Minibinder design against an Austwickia ABC transporter protein

This site posed a problem of mixed chemistry. Hydrophobic side chains, which favor burial, lay among arginines and lysines, which are costly to bury without a partner. The target was a putative ABC transporter ATP-binding protein from Austwickia, possibly a single domain of it, and the starting binder was an acidic, helical protein of 86 residues. Every structure was computed, as was every verdict on whether binding rose, fell or held; nothing was measured.

Target sequence: MSITVKNLEYSFPRTRKARKLSSGALVVHELAISQGSWIHLTGDNGSGKSTLIKLILGILRPDSGSILVLGQDAYRKRRKLMRDTGVVWGHRSTLWWDASTEDALRALNAMYRSSDAHALHLQQELVQRLGTQDFMSRPIRTLSLGQRQRVEILAALSHAPSRIFLDEPFVGLDKSGVESVKATLEELFADATVIIVDHEASVPTRCNRVDMSDLAIRSTGEGRLA

Starting binder: DDDDDIEELVDSFDEFVFEDFPDNDNLMLFLILFFDYLLEFVEDGTSKEDFEEVLKTFRKYARSNLDEDTYKEIWDFIDKLFKLKQ

At each step a script mutated the parent, meaning the best design so far, and the mutations were carried forward only if the result ranked better. Mutated positions are always the binder's, and the residues they contact are the target's.

Step 1 made D14->M/F18->E in helix 1. D14 had formed salt bridges with target R78 and R79, and F18 had rested against I59. The predicted effect on binding was positive, and this design became the parent. M14 lay against target I59, Y75 and R78, while E18 hydrogen-bonded to Y10 and touched P13 and L60. Methionine may have taken over the hydrophobic contact with I59, leaving glutamate to serve a more polar spot, but neither was tested alone.

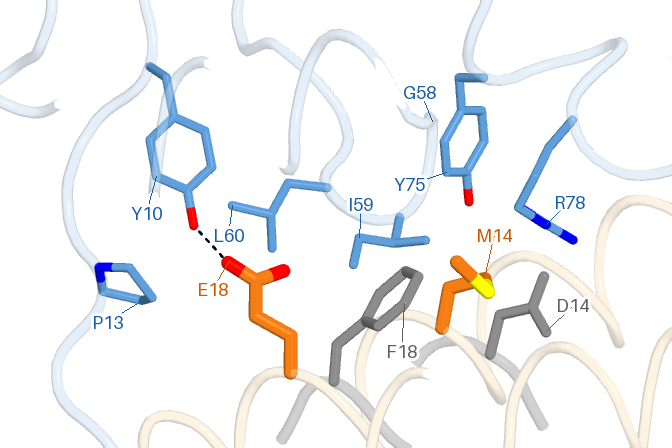
F18->E and D14->M near target Y10, I59, Y75 and R78, with old side chains gray, new ones orange and target residues blue. These views use one predicted model apiece and draw its polar contacts as dashes; only those that persist from model to model count as bonds in the text.

Step 2 tried E7->W/E19->Q/L29->F. E7 had grazed target R76, E19 had brushed T15 through K17, and L29 in helix 2 had touched M82 and V87. Modelled binding held steady, so the parent stayed. W7 met target Y75 and R76, Q19 met T15 and R16, and F29 added W89. Binder D11 lost its salt bridge to target R76, so gains and losses may have cancelled.

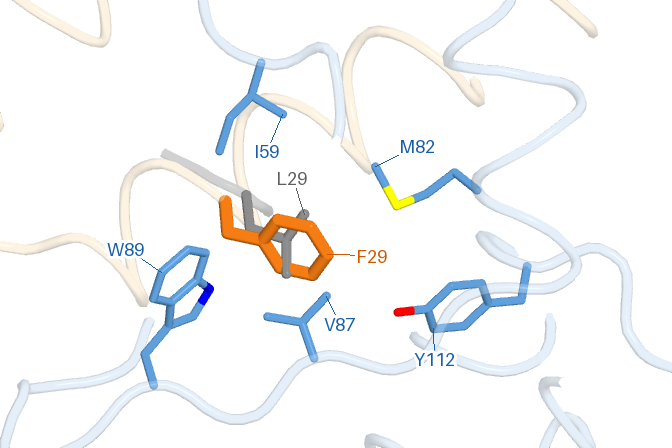
L29->F among target I59, M82, V87 and W89.

Step 3 was M14->Y/D23->E/T57->W. M14 had covered target I59, Y75 and R78, D23 had hardly reached R92, and T57 in helix 3 had touched W96 and A107. The binder's predicted hold was looser. Y14 kept only target R78, E23 had no lasting partner, and W57 reached the same residues as threonine. A rigid ring at 14 may have fitted less well than flexible methionine.

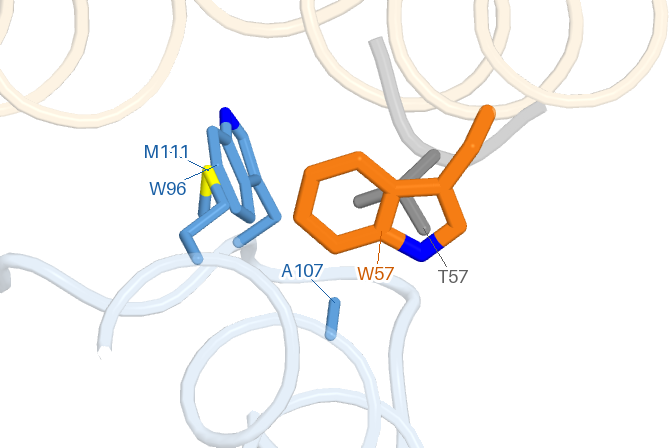
T57->W beside target W96, A107 and M111.

Step 4 made E43->D/Y61->F. E43 had paired with target R79, and Y61 had only skimmed L95. With these mutations, computed affinity was preserved. The shorter D43 lost the salt bridge, while F61 settled against target W96 and A99, perhaps compensating.

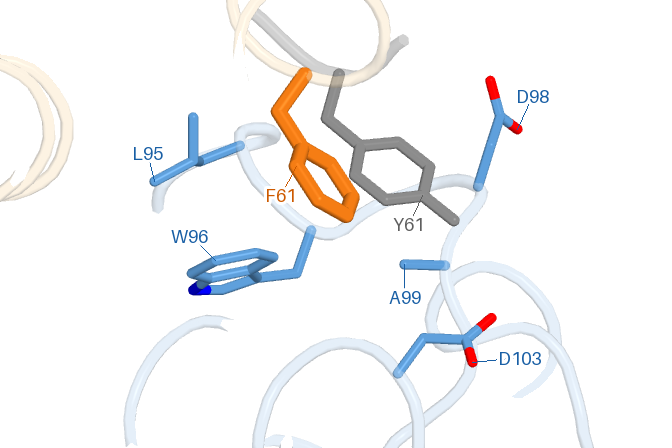
Y61->F near target L95, W96 and A99.

Step 5 made V10->K/E19->R/D25->R. V10 had lightly touched target Y75 and R78, and E19 had brushed T15 through K17. D25 had lain against W89 and bridged to K54. The predicted effect on binding was negative. R25 found a salt bridge with target D167 and a hydrogen bond with S50 but sat near K54, K10 approached R78, and R19 had no stable contact. Repulsion between positive charges was the likely cost.

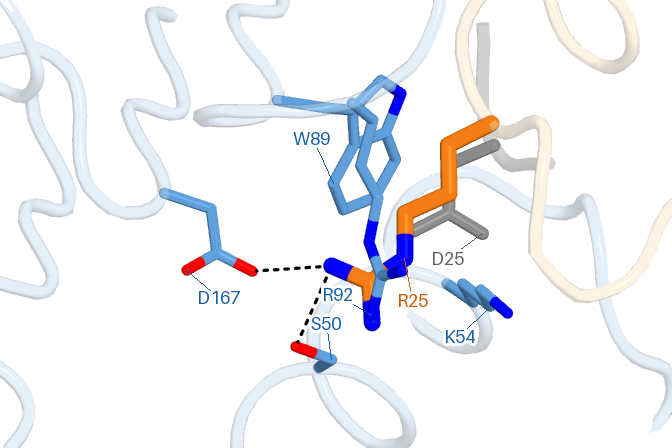
D25->R near target S50, K54, W89 and D167.

Step 6 tried N24->Q/N65->Y. Both asparagines had made glancing contacts, N24 with target S93 and N65 with T94 and L95. Binding stayed level in the model. Q24 drifted out of contact, whereas Y65 leaned on target T94 and L95 and hydrogen-bonded to the T94 backbone. The contacts did not explain why this brought no gain.

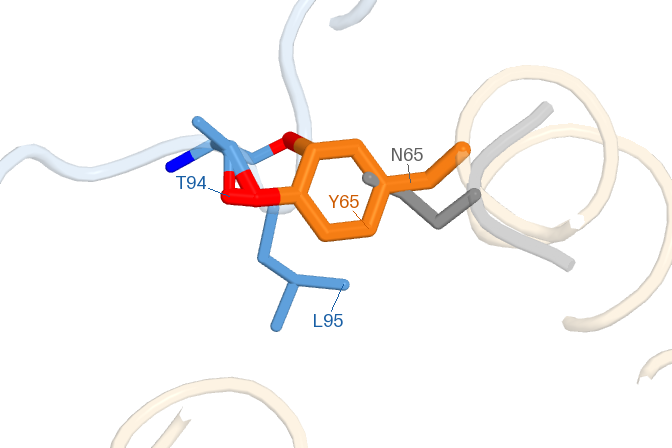
N65->Y beside target T94 and L95.

Step 7 was F30->Y/E43->R. F30 had nestled against target L95, W96 and M111, and E43 had paired with R79. The predicted hold was neither tighter nor looser. Y30 kept target L95 and W96 and traded M111 for L108, while R43 made no lasting contact. Binder E7 and D11 took up salt bridges with target R79, which may have made up for the lost one.

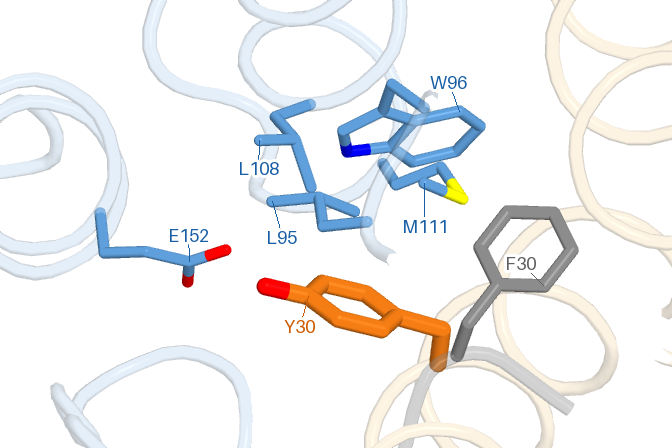
F30->Y among target L95, W96, L108 and M111.

Step 8 made F30->Y/D36->Q. F30 had again been against target L95, W96 and M111, while D36 had bridged to R78 and touched R79. Here computed affinity slipped. Y30 retained the phenylalanine's partners, and Q36 kept only target R79. Since F30->Y had been tolerated in step 7, suspicion fell on glutamine, although the lost salt bridge need not have been the cause.

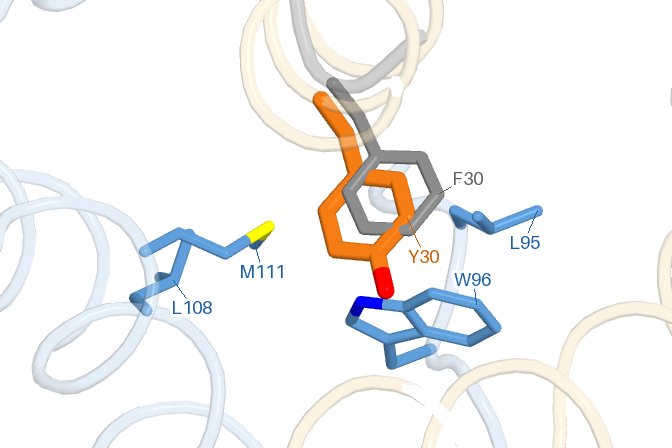
F30->Y with target L95, W96, L108 and M111.

Step 9 made D36->H/Y61->R/N65->D. D36 had engaged target R78 and R79, while Y61 and N65 had sat at the fringe of L95, with N65 also near T94. The predicted effect on binding was strongly negative. H36 touched both target arginines and hydrogen-bonded to R78, R61 lay on L95, and D65 grazed T94. Placing charges by the hydrophobic L95 may have been costly, but the contacts did not account for so large a drop.

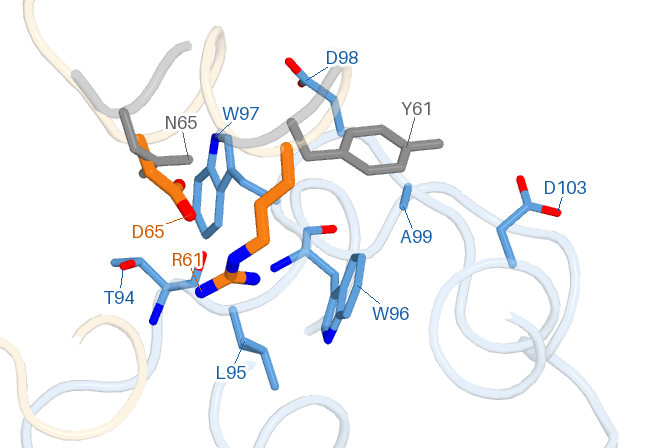
Y61->R and N65->D near target T94, L95 and W96.

Step 10 tried N26->H/F30->M/L33->I, all in helix 2. N26 had touched target W89, F30 had touched L95, W96 and M111, and L33 had touched M82 and Y112. Modelled binding dropped. H26 moved to target H91, I33 exchanged M82 for M111, and M30 held no steady partner. Losing the ring that covered the hydrophobic patch around L95 was a plausible cause.

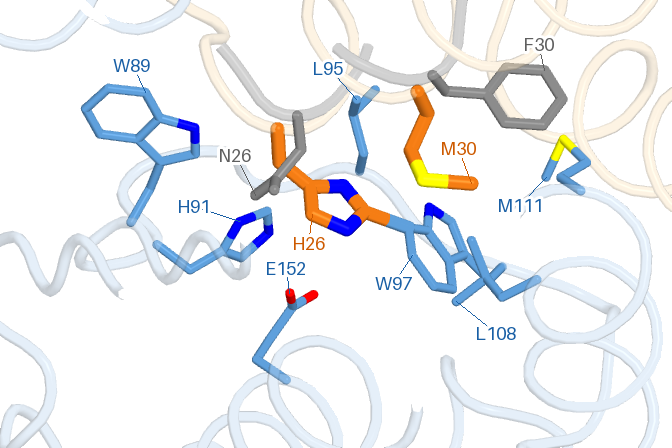
N26->H and F30->M near target W89, H91, L95 and M111.

Step 11 was D36->E/N65->S. D36 had bridged to target R78 and touched R79, and N65 had skimmed T94 and L95. The predicted hold was unchanged. E36 formed salt bridges with both target arginines, and S65 stayed marginal. Exposed ion pairs often yield little because water competes for them, which may have applied here.

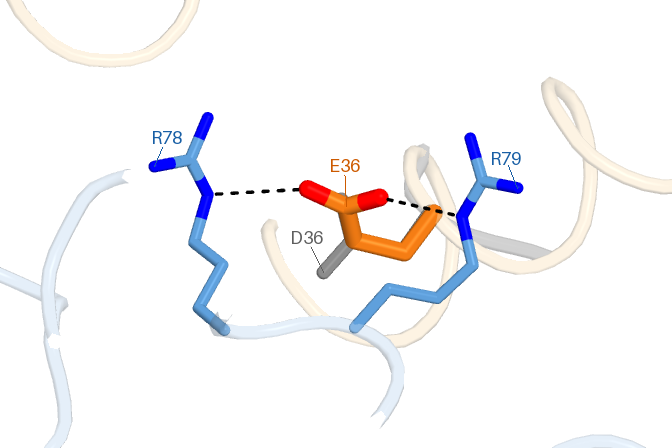
D36->E beside target R78 and R79.

Step 12 made Y37->W/E53->D. Y37 had lain across target A110, M111 and R113, and E53 had paired with R106. Computed affinity fell with this pair. D53 kept the salt bridge, but W37 retained only target M111, suggesting that the larger ring could not lie as the tyrosine had.

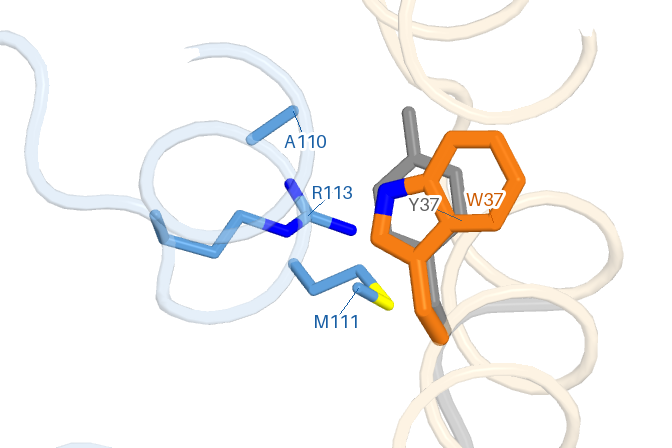
Y37->W near target A110, M111 and R113.

Step 13 made L29->Y/D36->N/Y37->F. L29 had touched target M82 and V87, D36 had engaged R78 and R79, and Y37 had spanned A110, M111 and R113. The predicted effect on binding was positive, giving a new parent. Y29 extended its contacts to target I59 and W89, N36 kept R79, and F37 kept A110 and M111. Fuller coverage of the hydrophobic surface at 29 may have helped, although phenylalanine there had been part of a neutral step. The salt bridge at 36 was evidently dispensable in this combination.

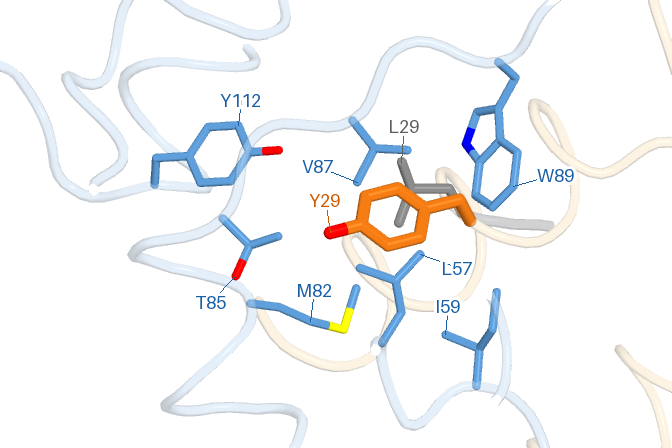
L29->Y among target L57, I59, M82, V87 and W89.

Step 14 tried D25->G/T57->F. D25 had touched target W89 and bridged to K54, and T57 in this parent had touched only A107. Modelled binding rose, and both mutations were kept. The G25 backbone hydrogen-bonded to target W89 and S93, and binder E18 took over the pairing with K54. F57 fitted among target W96, A99, D103, A104 and A107. Small alanines probably left room for a phenyl ring, which reached more of this surface than tryptophan had in step 3, though glycine may share the credit.

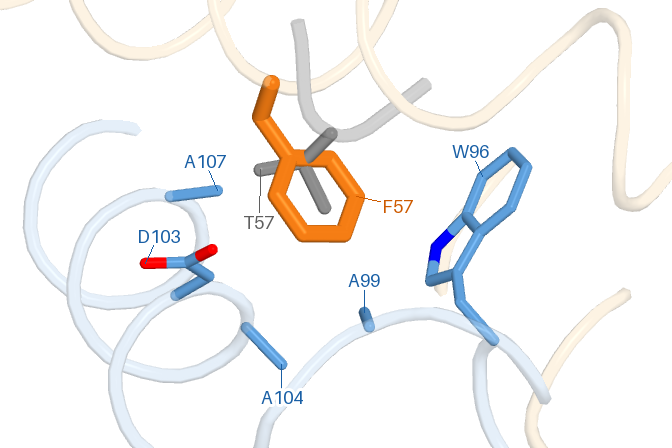
T57->F among target W96, A99, D103, A104 and A107.

Step 15 was M28->A/V54->M/L66->K. M28 had rested on target I59 and W89, V54 on M111, and L66 on W96. The predicted hold was far looser. M54 added target A107, but A28 and K66 both fell out of contact. Stripping hydrophobic cover from separate parts of the site probably outweighed anything M54 supplied.

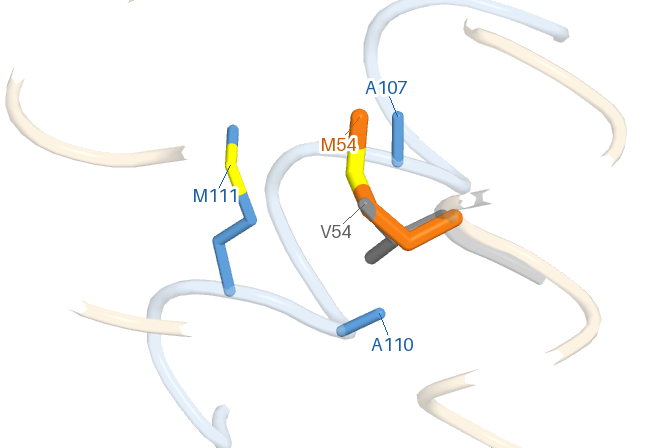
V54->M beside target A107, A110 and M111.

Step 16 made N24->K/Y61->W. N24 had hydrogen-bonded to target S93 and the T94 backbone, while Y61 now lay along D98, A99 and D103, hydrogen-bonding to the last. Computed affinity was maintained. K24 lost contact, and W61 shifted onto target L95 and W96 with a hydrogen bond to the L95 backbone. One set of contacts seemed to substitute for another.

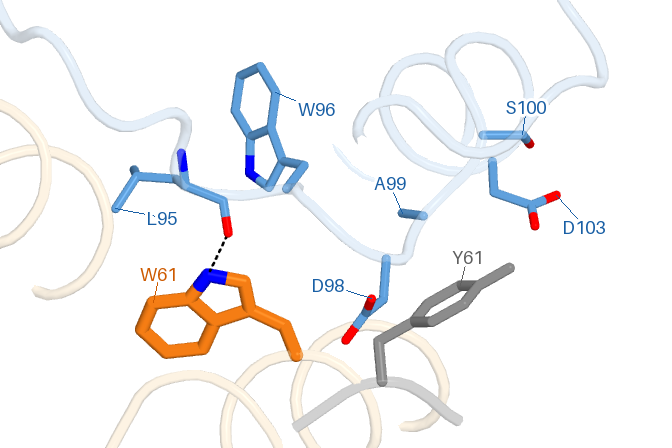
Y61->W near target L95, W96, A99 and D103.

Step 17 made N26->T/Y61->A. N26 had hydrogen-bonded to target S93 and the W89 backbone and touched E152, and Y61 had lain along D98, A99 and D103. The predicted effect on binding was neutral. T26 touched target W89, S93 and L95 without those hydrogen bonds, and A61 touched only L95. This suggested that position 61 did not need a large ring.

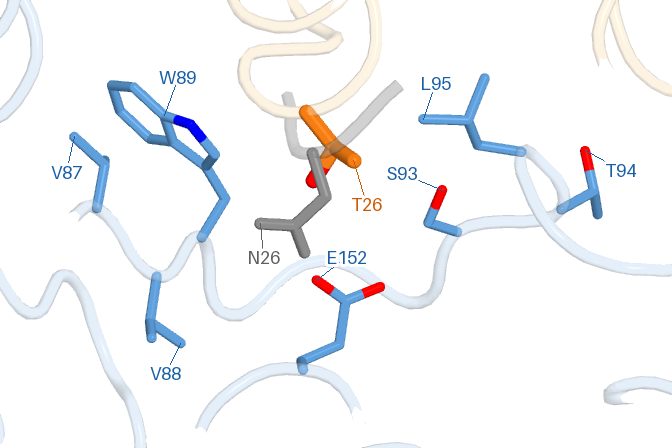
N26->T near target W89, S93, L95 and E152.

Step 18 tried P22->F/I32->T/Y61->V. P22, in the loop after helix 1, had had no regular partner. I32 had touched target I59 and M82, and Y61 had touched D98, A99 and D103. Binding rose in the model, the pose shifted, and the mutations were kept. F22 tucked against target Y10, F12, P13 and L60, and its backbone hydrogen-bonded to K54. T32 kept the isoleucine's partners, and V61 touched L95. The newly covered aromatic patch was the likeliest source of the gain, although the other mutations and the shift made that uncertain.

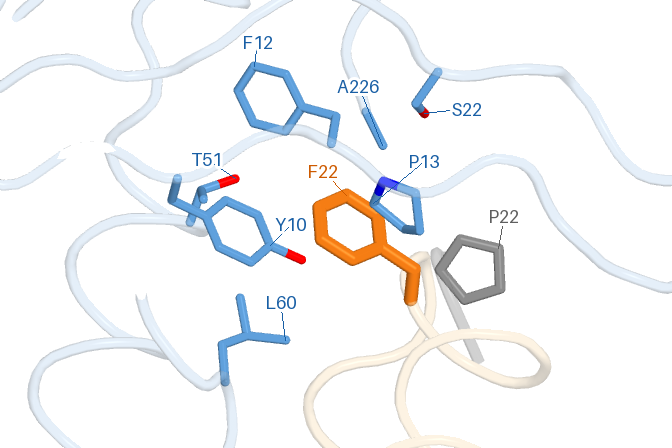
P22->F near target Y10, F12, P13 and L60, with the old binder laid onto the new pose.

The step 18 design was the best overall, carrying the mutations from steps 1, 13, 14 and 18. It ranked far above the start in predicted binding, and its interface was modelled with confidence.

Final binder: DDDDDIEELVDSFMEFVEEDFFDNGNLMYFLTLFFNFLLEFVEDGTSKEDFEEVLKFFRKVARSNLDEDTYKEIWDFIDKLFKLKQ

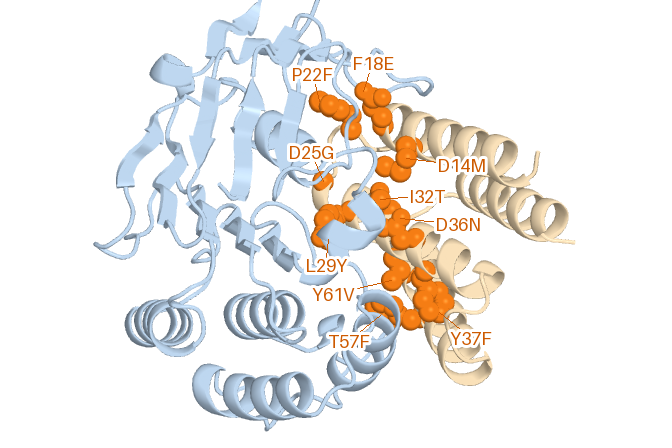
The whole final complex, with the target pale blue, the binder pale orange and side chains that differ from the start as orange spheres.

Taken together, the predictions favored broad hydrophobic coverage of this target, with the caveat that no mutation was tested alone. They favored rings at binder F22, against target Y10, F12 and P13; at Y29, against I59, M82, V87 and W89; and at F30, against L95 and M111. Phenylalanine also suited 37, over target A110 and M111, and 57, among W96 and the nearby alanines. Methionines at binder 14 and 28 covered target I59, L33 covered M82, M111 and Y112, and glycine suited 25. Position 61 accepted both small and aromatic uncharged side chains.

Around this core, the favored design kept acids opposite the target's basic residues: binder D11 with target R61, E40 with R83 and R113, E43 with R79, and E53 with R106. An extra salt bridge at 36 brought no predicted gain. The predictions disfavored designs with positive charges near target K54 and R78, charges at binder 61 and 65, tyrosine at 14, tryptophan at 37 or 57, or the loss of hydrophobic contact at 28, 30 and 66.